The target is a YolD-like family protein from Bacillaceae.

Target sequence: MVQDRGSIKWTSLMLPEHVELLKSIWTEDTKVKKPLLDEQELELINSRLMEAYQHKQPIQITYYKHAQLVEAKGIIKKLEQHNSKVFIKKPGGDLIAINFYDICSVN

Starting antibody Fv, with heavy (HC) and light (LC) chains each numbered sequentially: VH: EVQLQQSGTVLARPGASVKMSCEASGYTFTFSSIHWLKKRPGQGLEWIGTILLFLNDPSYNQRFKGKAKLTAVTSTSTAYMELSSLTNEDSAVYYCTRRVVSEDGDYIKTYWGQGTTLTVSS VL: DIQMTQTTSSLSASLGDRVTISCRASQDIGKELTWYQQKPDGTVKLLIYYASKLQSGVPSRFSGSGSGTDYSLTISNLEQEDVANYFCQQSNSDVITFGGGTKLEIK

Structure prediction before any mutation:
């Protein structure tokens, strides 16, 4: 558990570099770090993608993009193994490509 | 520069069919979609459907299933829309639009055709 | 279908003004909202995508905001070239839908 009360103590003797560090921490709190998946988690995702692709099942994918987690719904239309790309047709018919290693979960 | 060139004005009678085209100049069609839109005077835009050229895979607004048929020819970079069993409700300006998407999925540019006017009259 | 409502159909403002155009969705659209500008000659330009991201080549006096069901386009420091019809589009659902538009005029 992180104690927020440390920020109140700066009213006494805060160095300029401590102020800049606190501002940096606050700014980074709005960004999401890329989740690290182990091999077992990646294999589970691969299995579910292959199953959804083979049976043309709708899926929902959560993936990392531009320091945020993003969701996409749709039907997998193509899997490019050599480029690690999953192509999904979204509602409304647009096609997007997601890098397999950016995927965090599949429903 | 990329442009979308749509086919010319069509005059048709009720019950007929019409096929209009949307030609994209200048580059690959593979990571983009062509959307077809209907605009009647005094009304908002209606989405008819979208076609993925690379996969030749249309998606339709349910209201236009059976009315519109979307196809594409990759070698000529041309998308087509056929409207069947025309009525005067089909009189409208029809637009095609194309979105260019980066490899990371961000939209880069959107292009609109000039529109094709269809008039259905008895 | 998701209904997109722009309650203001026309808006008059003076050069240099700041105007805000609203767009409301009948249900949450997850920031899958695009703003377009249609000039009097009929040409259409994408201004904002994903609710708030400025399209390349669009002046920074245009900005977008909102989430859930409520979205806004703001034009700062109005110029004569901003006379146009502005409409929103959602792409969250299987059926893409558009707002009715807001015509902007300069007094």
């Amino acid at each position: 558990m992180v104690q927020d009360r440390g920020s109140i103590k700066w009213t006494s003797l805060m160095l300029p570099e401590h102020v800049e560090l606190l501002k940096s921490i606050w700014t980074e709190d709005t960004k999401v770090k890329k989740p690290l998946l182990d091999e077992q988690e990646l294999e589970l995702i691969n299995s579910r993608l292959m199953e959804a692709y083979q049976h043309k099942q709708p899926i929902q994918i959560t993936y990392y993009k531009h320091a945020q987690l993003v969701e996409a719904k749709g039907i997998i239309k193509k899997l490019e193994q050599h480029n690690s790309k999953v192509f999904i047709k979204k509602p409304g018919g647009d096609l997007i490509a997601i890098n397999f290693y950016d995927i965090c979960s599949v429903n | 520069e990329v442009q979308l060139q749509q086919s010319g004005t069509v005059l048709a009678r009720p019950g007929a069919s019409v096929k209009m085209s949307c030609e994209a100049s200048g580059y690959t069609f593979t990571f983009s979609s062509i959307h077809w839109l209907k605009k009647r005077p005094g009304q908002g835009l209606e989405w008819i459907g979208t076609i993925l050229l690379f996969l030749n895979d249309p998606s339709y607004n349910q209201r236009f299933k059976g009315k519109a048929k979307l196809t594409a020819v990759t070698s000529t970079s041309t998308a087509y829309m056929e409207l069947s069993s025309l009525t005067n409700e089909d009189s409208a300006v029809y637009y095609c639009t194309r979105r260019v998407v980066s490899e990371d999925g961000d939209y880069i540019k959107t292009y609109w055709g000039q529109g094709t006017t269809l008039t259905v009259s008895s | 279908d998701i209904q997109m409502t722009q309650t203001t159909s026309s808006l008059s403002a003076s050069l240099g003004d700041r105007v805000t155009i609203s767009c409301r969705a009948s249900q949450d659209i997850g920031k899958e909202l695009t703003w377009y500008q249609q000039k009097p000659d009929g040409t259409v330009k994408l201004l904002i995508y994903y609710a708030s991201k400025l399209q390349s080549g669009v002046p920074s006096r245009f900005s977008g905001s909102g989430s859930g069901t409520d979205y806004s386009l703001t034009i700062s420091n109005l110029e004569q070239e901003d006379v146009a019809n502005y409409f929103c589009q959602q792409s969250n659902s299987d059926v893409i839908t558009f707002g009715g538009g807001t015509k902007l005029e300069i007094k």

All structures and binding effects here are computed predictions, not experimental measurements.

Does the mutant with HC T30D, LC K53R and LC S91T hold the target more tightly than the starting design?

Prediction: Seemingly yes, and it becomes the working design. The contacts do not explain why. HC position 30 stays off the target, LC position 91 still only brushes target Pro91, and LC Arg53 brings a positive charge near target Lys65, which would normally be unfavorable.

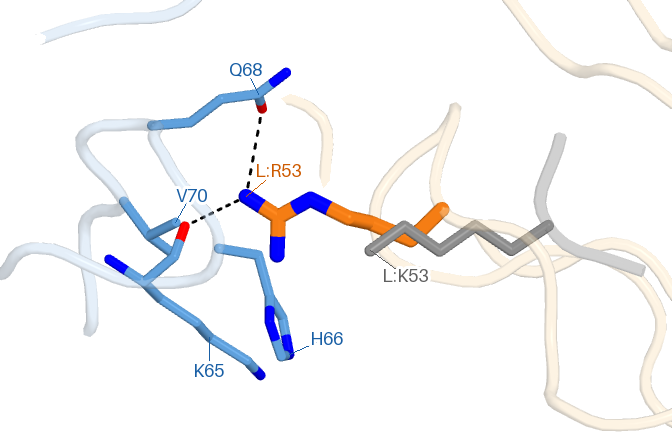
LC K53R, with the old side chain in gray, the new one in orange, and target Lys65, His66, Gln68 and Val70 in blue. In every panel, a dashed line is a polar contact in that particular model; the discussion ignores those that don't recur across predictions.

How do HC P58I and LC D94L rate as changes to binding?

Prediction: Beneficial, most likely, and both are kept. HC position 58 loses its backbone hydrogen bond to target Lys89, while LC Leu94 grazes target Pro91. The pose shifts: HC Ser33 and HC His35 release target Asp94, and HC Trp47 leaves target Gly92. In exchange, HC Leu55 meets target Leu95, HC Val101 rests against target Asp94, and HC Glu103 forms a salt bridge with target Lys85. The gain may come from this new seating, though neither edit can be credited alone.

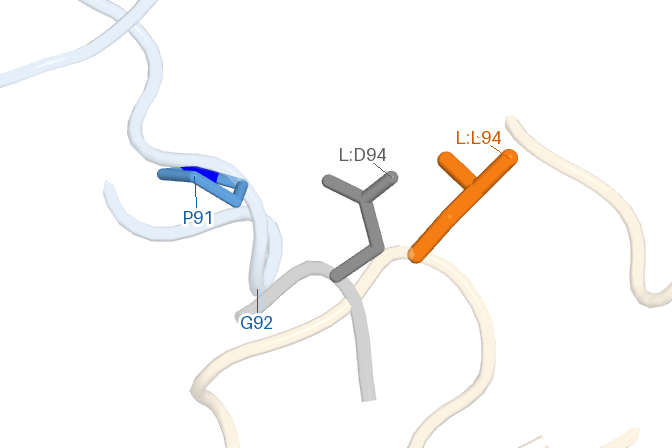
LC D94L beside target Pro91 and Gly92.

Is binding preserved, improved or reduced after HC D57E, HC S59L and LC I96R?

Prediction: Greatly reduced, and the edits are dropped. In the working design, HC Asp57 pairs with target Lys77 and Lys89, HC Ser59 hydrogen-bonds to that same Lys89, and LC Ile96 skims target Gly92. The mutant cannot be placed reliably, so its contacts are unknown. Leucine lacks serine's hydroxyl and arginine adds positive charge near a lysine-rich surface, either of which could hurt.

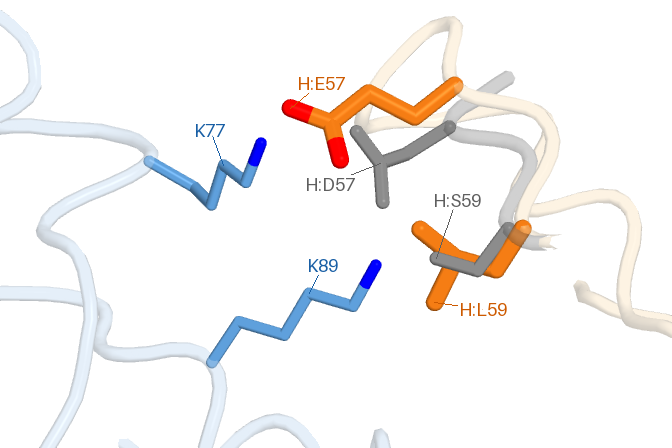
HC D57E and HC S59L laid onto the working design's pose, with target Lys77 and Lys89.

Does the mutant with HC S102T and LC N92Y retain, exceed or fall short of the working design's binding?

Prediction: It falls far short. LC position 92 trades a light touch on target Pro91 for packing and a hydrogen bond with target Lys73, and nearby LC residues settle against target Pro91 and Gly92. However, HC position 102 loses its faint contact with target Leu95, and HC Glu103 comes off target Ala97. Added contacts need not mean a better fit overall.

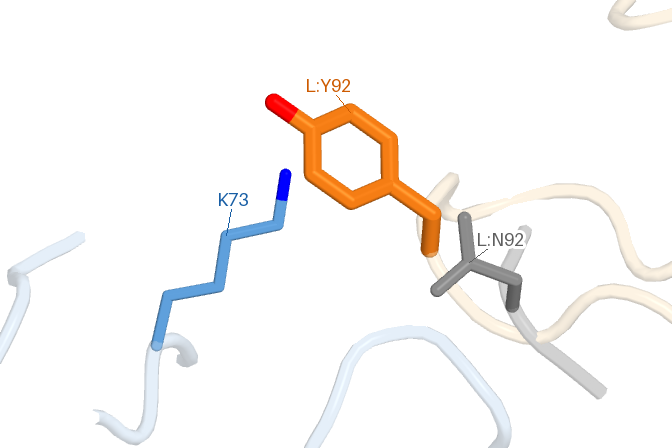
LC N92Y with target Lys73.

How do LC K31N and LC I96V alter recognition of the target?

Prediction: Recognition is essentially unchanged, so the working design stands. LC position 31 has no lasting contact either way, and LC Val96 skims target Gly92 much as the slightly larger isoleucine does.

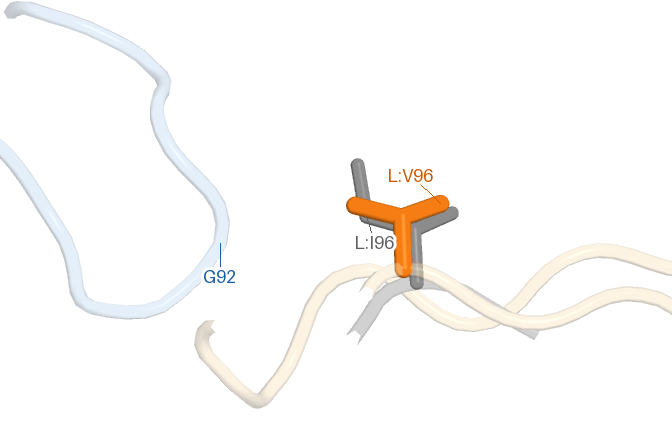
LC I96V next to target Gly92.

Would HC F54E and LC T91S be worth keeping?

Prediction: No, binding declines sharply. HC position 54 loses its slight contact with target Lys78, and LC position 91 brushes target Pro91 instead of Gly92. The pose shifts, restoring the starting contacts of HC Ser33, HC His35 and HC Trp47, while HC Val101 leaves target Asp94 and HC Glu103 leaves target Lys85 and Ala97. Undoing the newer seating plausibly accounts for the loss.

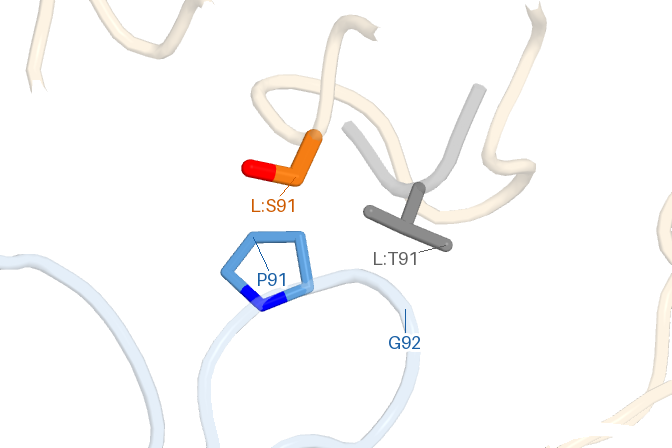
LC T91S near target Pro91 and Gly92.

Do HC T110V, LC N92Y and LC V95P tighten the grip on the target?

Prediction: Seemingly yes, and all three join the working design. LC Tyr92 makes a backbone-to-backbone hydrogen bond with target Gly92, where asparagine only grazes target Pro91. The other two positions stay off the target, though proline may stiffen the LC loop in a useful shape. LC N92Y also appears in an earlier, much poorer mutant, so the accompanying edits seem to matter.

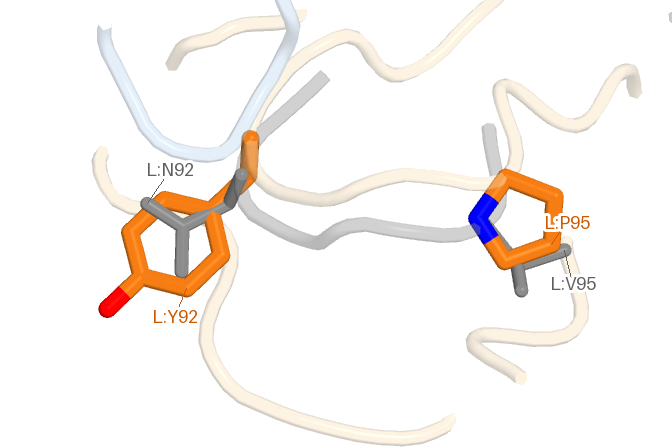
LC N92Y and LC V95P, with no target residue close enough to draw.

What is the verdict on HC F54L, HC V100I and LC K31N?

Prediction: Neutral, most likely, and none is adopted. HC Phe54 lies against target Lys78, Phe87 and Leu95, whereas leucine reaches only Phe87. A smaller hydrophobic side chain apparently suffices here. The other two positions do not engage the target.

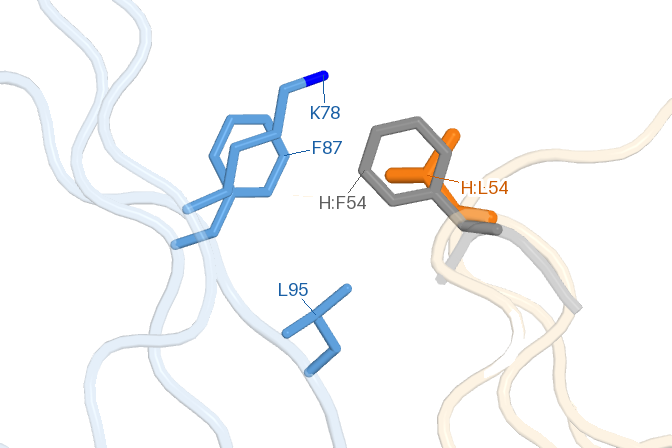
HC F54L with target Lys78, Phe87 and Leu95.

Do HC S102T and HC Y107K preserve, improve or reduce binding?

Prediction: They preserve it, and the working design stays. Neither position holds the target before or after. HC Tyr107 hydrogen-bonds to target Asp94 in the starting design, but that bond is already gone, which may be why the ring is dispensable.

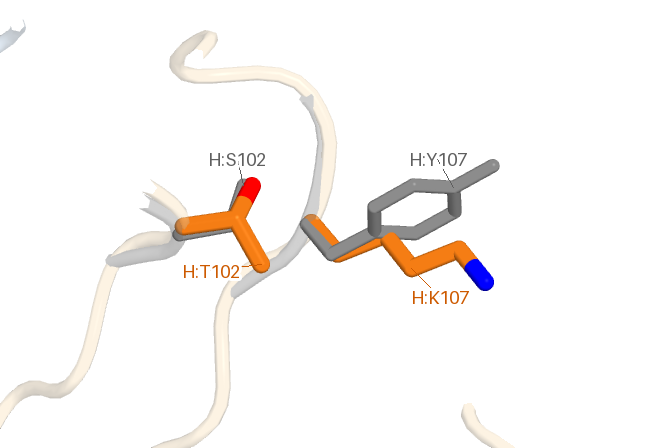
HC S102T and HC Y107K, with no target residue within drawing range.

With LC L94F and LC I96T, does binding match, exceed or trail that of the working design?

Prediction: It trails by a wide margin. LC Leu94 nestles against target Gly92 and Gly93 and shares a backbone hydrogen bond with target Pro91. Phenylalanine instead leans on target Ile75, Lys90 and Pro91, and both that bond and the one from LC Tyr92 disappear. LC Thr96 only grazes target Pro91. The bulky ring may pull the two loops out of register, although its effect is not isolated.

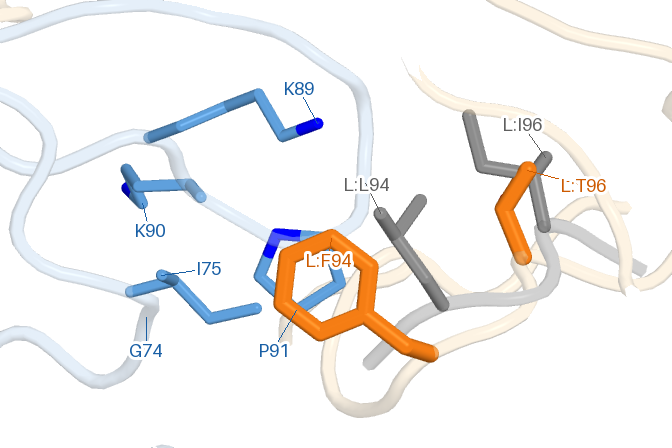
LC L94F and LC I96T with target Ile75, Lys89, Lys90 and Pro91, the old binder laid onto the new pose.

What happens to recognition with HC V100I, HC K109E and LC K31N?

Prediction: It stays about the same, and the edits are set aside. None of these positions contacts the target steadily, which may explain why even a charge reversal is tolerated. HC Glu103 stops packing against target Ala97 at no evident cost.

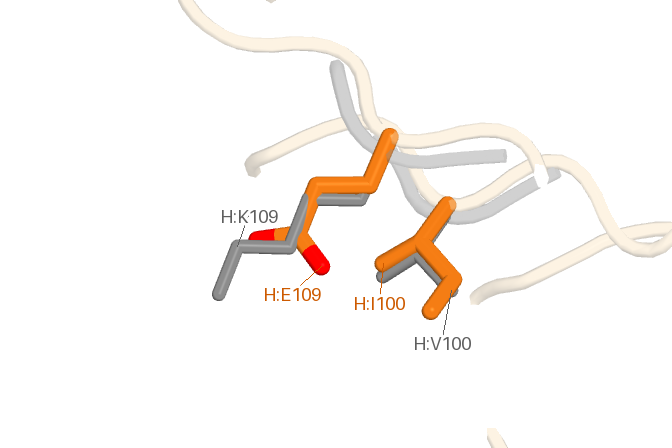
HC V100I and HC K109E, with no target residue near enough to show.

Would adopting HC F31A and HC L52Y pay off?

Prediction: No, binding declines. HC Phe31 covers target Phe87 and Leu95, and alanine reaches neither. HC Tyr52 keeps leucine's contact with target Lys89 and adds a hydrogen bond to the backbone of target Gly93, but leaves target Leu95, as does HC Phe54. The new bond probably cannot make up for uncovering this hydrophobic patch.

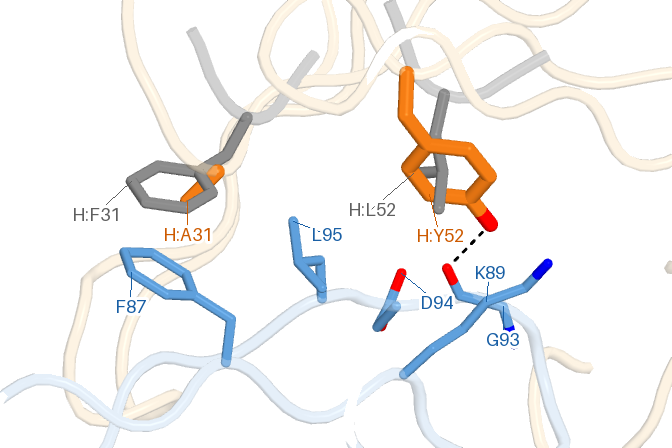
HC L52Y and HC F31A around target Phe87, Lys89, Gly93, Asp94 and Leu95.

Does the mutant with HC T28D, HC D106E and LC L94D hold on more tightly?

Prediction: Seemingly not; its grip loosens greatly. HC position 106 swaps its salt bridge with target Lys65 for packing and hydrogen bonds with target Lys65 and His66. LC Asp94 bonds to the backbone of target Gly92 but lacks leucine's backbone bond to target Pro91. HC position 28 stays clear. The pose shifts and several starting contacts return, while HC Phe31 comes off target Phe87 and Leu95, a likely part of the cost.

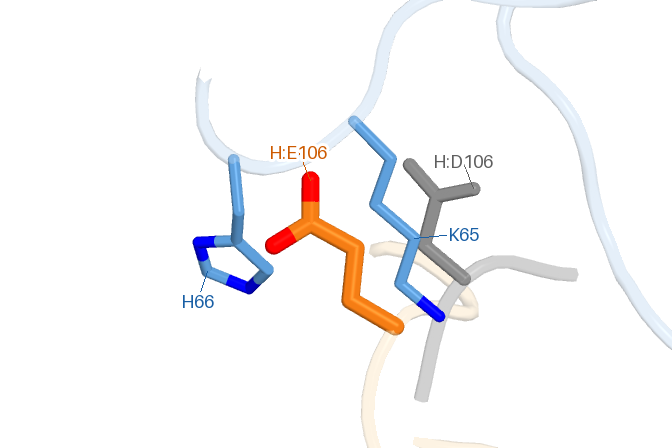
HC D106E with target Lys65 and His66, the old binder laid onto the new pose.

How should HC V100I and LC I96V be rated?

Prediction: Neutral, most likely, leaving the working design as it is. HC position 100 remains out of contact, and LC position 96 still skims target Gly92. Extra packing between HC Asp57 and target Lys77 brings no clear benefit.

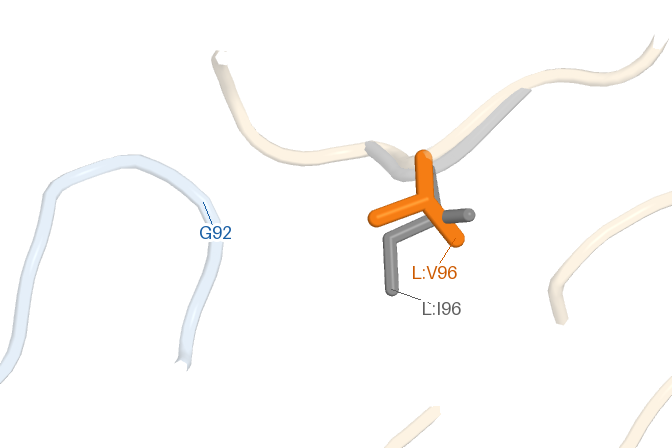
LC I96V by target Gly92, the old binder laid onto the new pose.

Is binding maintained, improved or reduced when LC I96V is paired with HC S102T?

Prediction: Maintained, and neither edit is carried forward. HC Thr102 gains a glancing contact with target Leu95, and LC Val96 keeps one with target Gly92. Both seem too marginal to matter.

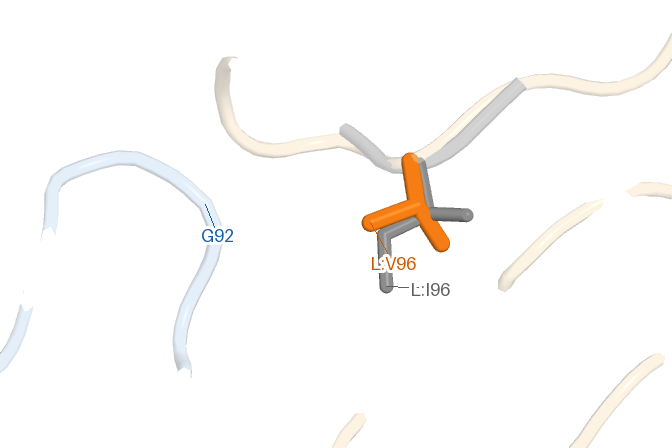
LC I96V alongside target Gly92.

Do HC S59D, HC V101T and HC G105D leave binding above, level with or below that of the working design?

Prediction: Below it. HC Asp59 turns a hydrogen bond with target Lys89 into a salt bridge, and HC Asp105 pairs with target Lys90 and presses on target Ile96. Yet HC Asp105 also sits near the negative target Asp94, against which HC Arg99 and HC position 101 no longer pack. Repulsion and looser packing may outweigh the two new salt bridges.

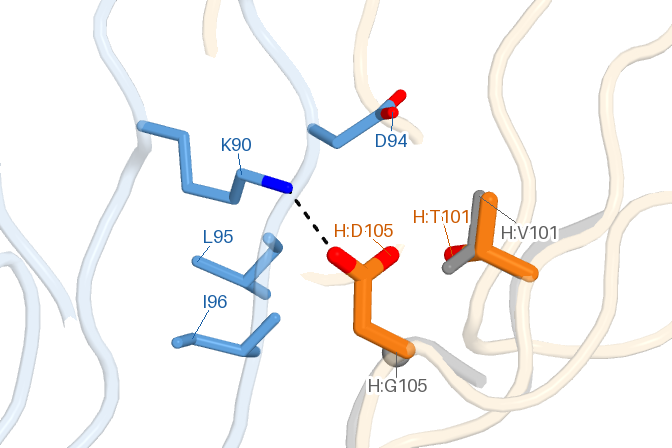
HC G105D and HC V101T with target Lys90, Asp94, Leu95 and Ile96, the old binder laid onto the new pose.

How does recognition respond to HC F29S, LC L94Q and LC I96V?

Prediction: It hardly changes, and the edits are not kept. LC Gln94 retains the backbone bond to target Pro91 and the packing against target Gly92, suggesting that backbone placement matters more here than a hydrophobic side chain. HC position 29 stays out of contact, and LC position 96 remains marginal. HC Phe54 slips off target Phe87 and Leu95 without an apparent net penalty.

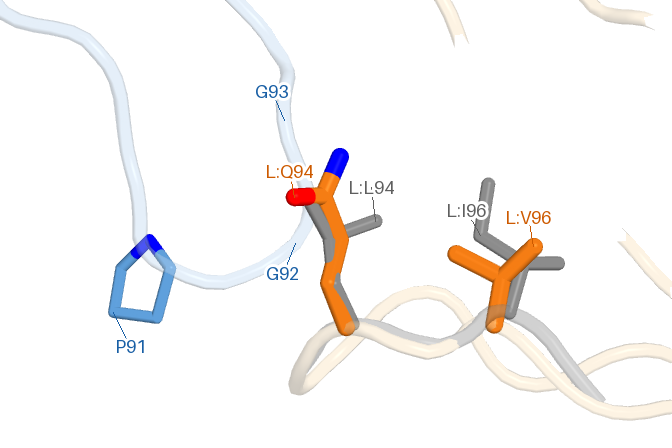
LC L94Q and LC I96V with target Pro91, Gly92 and Gly93.

The best design overall carries HC T30D, P58I and T110V together with LC K53R, S91T, N92Y, D94L and V95P. Its interface is confidently modelled, and it is predicted to bind far better than the starting design.

Final sequence: VH: EVQLQQSGTVLARPGASVKMSCEASGYTFDFSSIHWLKKRPGQGLEWIGTILLFLNDISYNQRFKGKAKLTAVTSTSTAYMELSSLTNEDSAVYYCTRRVVSEDGDYIKVYWGQGTTLTVSS VL: DIQMTQTTSSLSASLGDRVTISCRASQDIGKELTWYQQKPDGTVKLLIYYASRLQSGVPSRFSGSGSGTDYSLTISNLEQEDVANYFCQQTYSLPITFGGGTKLEIK

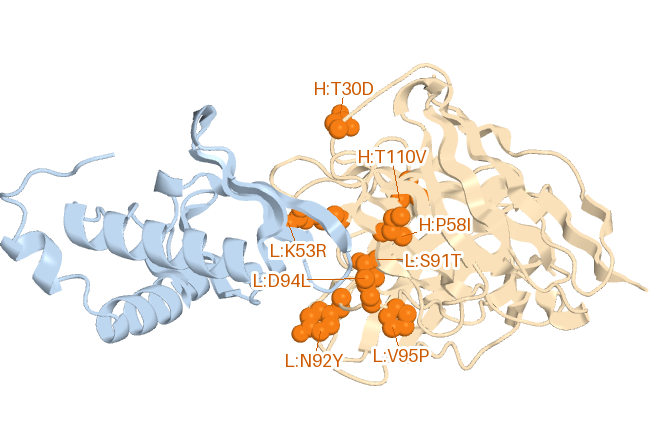
The whole final complex, with the target in pale blue, the binder in pale orange, and side chains that differ from the start as orange spheres.

The predictions favor a binder that covers target Phe87 and Leu95 with hydrophobic side chains, here HC Phe31, Leu52, Phe54 and Leu55, with leucine also acceptable at HC position 54. Around that patch they favor acidic or polar partners for the target's lysines: HC Asp57 for Lys77 and Lys89, HC Ser59 for Lys89, HC Glu103 for Lys85, HC Asp106 for Lys65, and LC Glu32 for Lys90. Target Asp94 is met by the positive charge of HC Arg99 and the packing of HC Val101. The target loop at Pro91 and Gly92 is held through the backbones of LC Tyr92 and LC position 94, where leucine or glutamine serves, while LC position 96 accepts isoleucine or valine.

The warnings all come from combined edits, so they are tentative. The predictions disfavor uncovering the hydrophobic patch, adding another acid beside target Asp94, and placing glutamate at HC position 54, aspartate or phenylalanine at LC position 94, or arginine or threonine at LC position 96. They favor keeping the overall seating and backbone pairing intact over collecting extra contacts at their expense.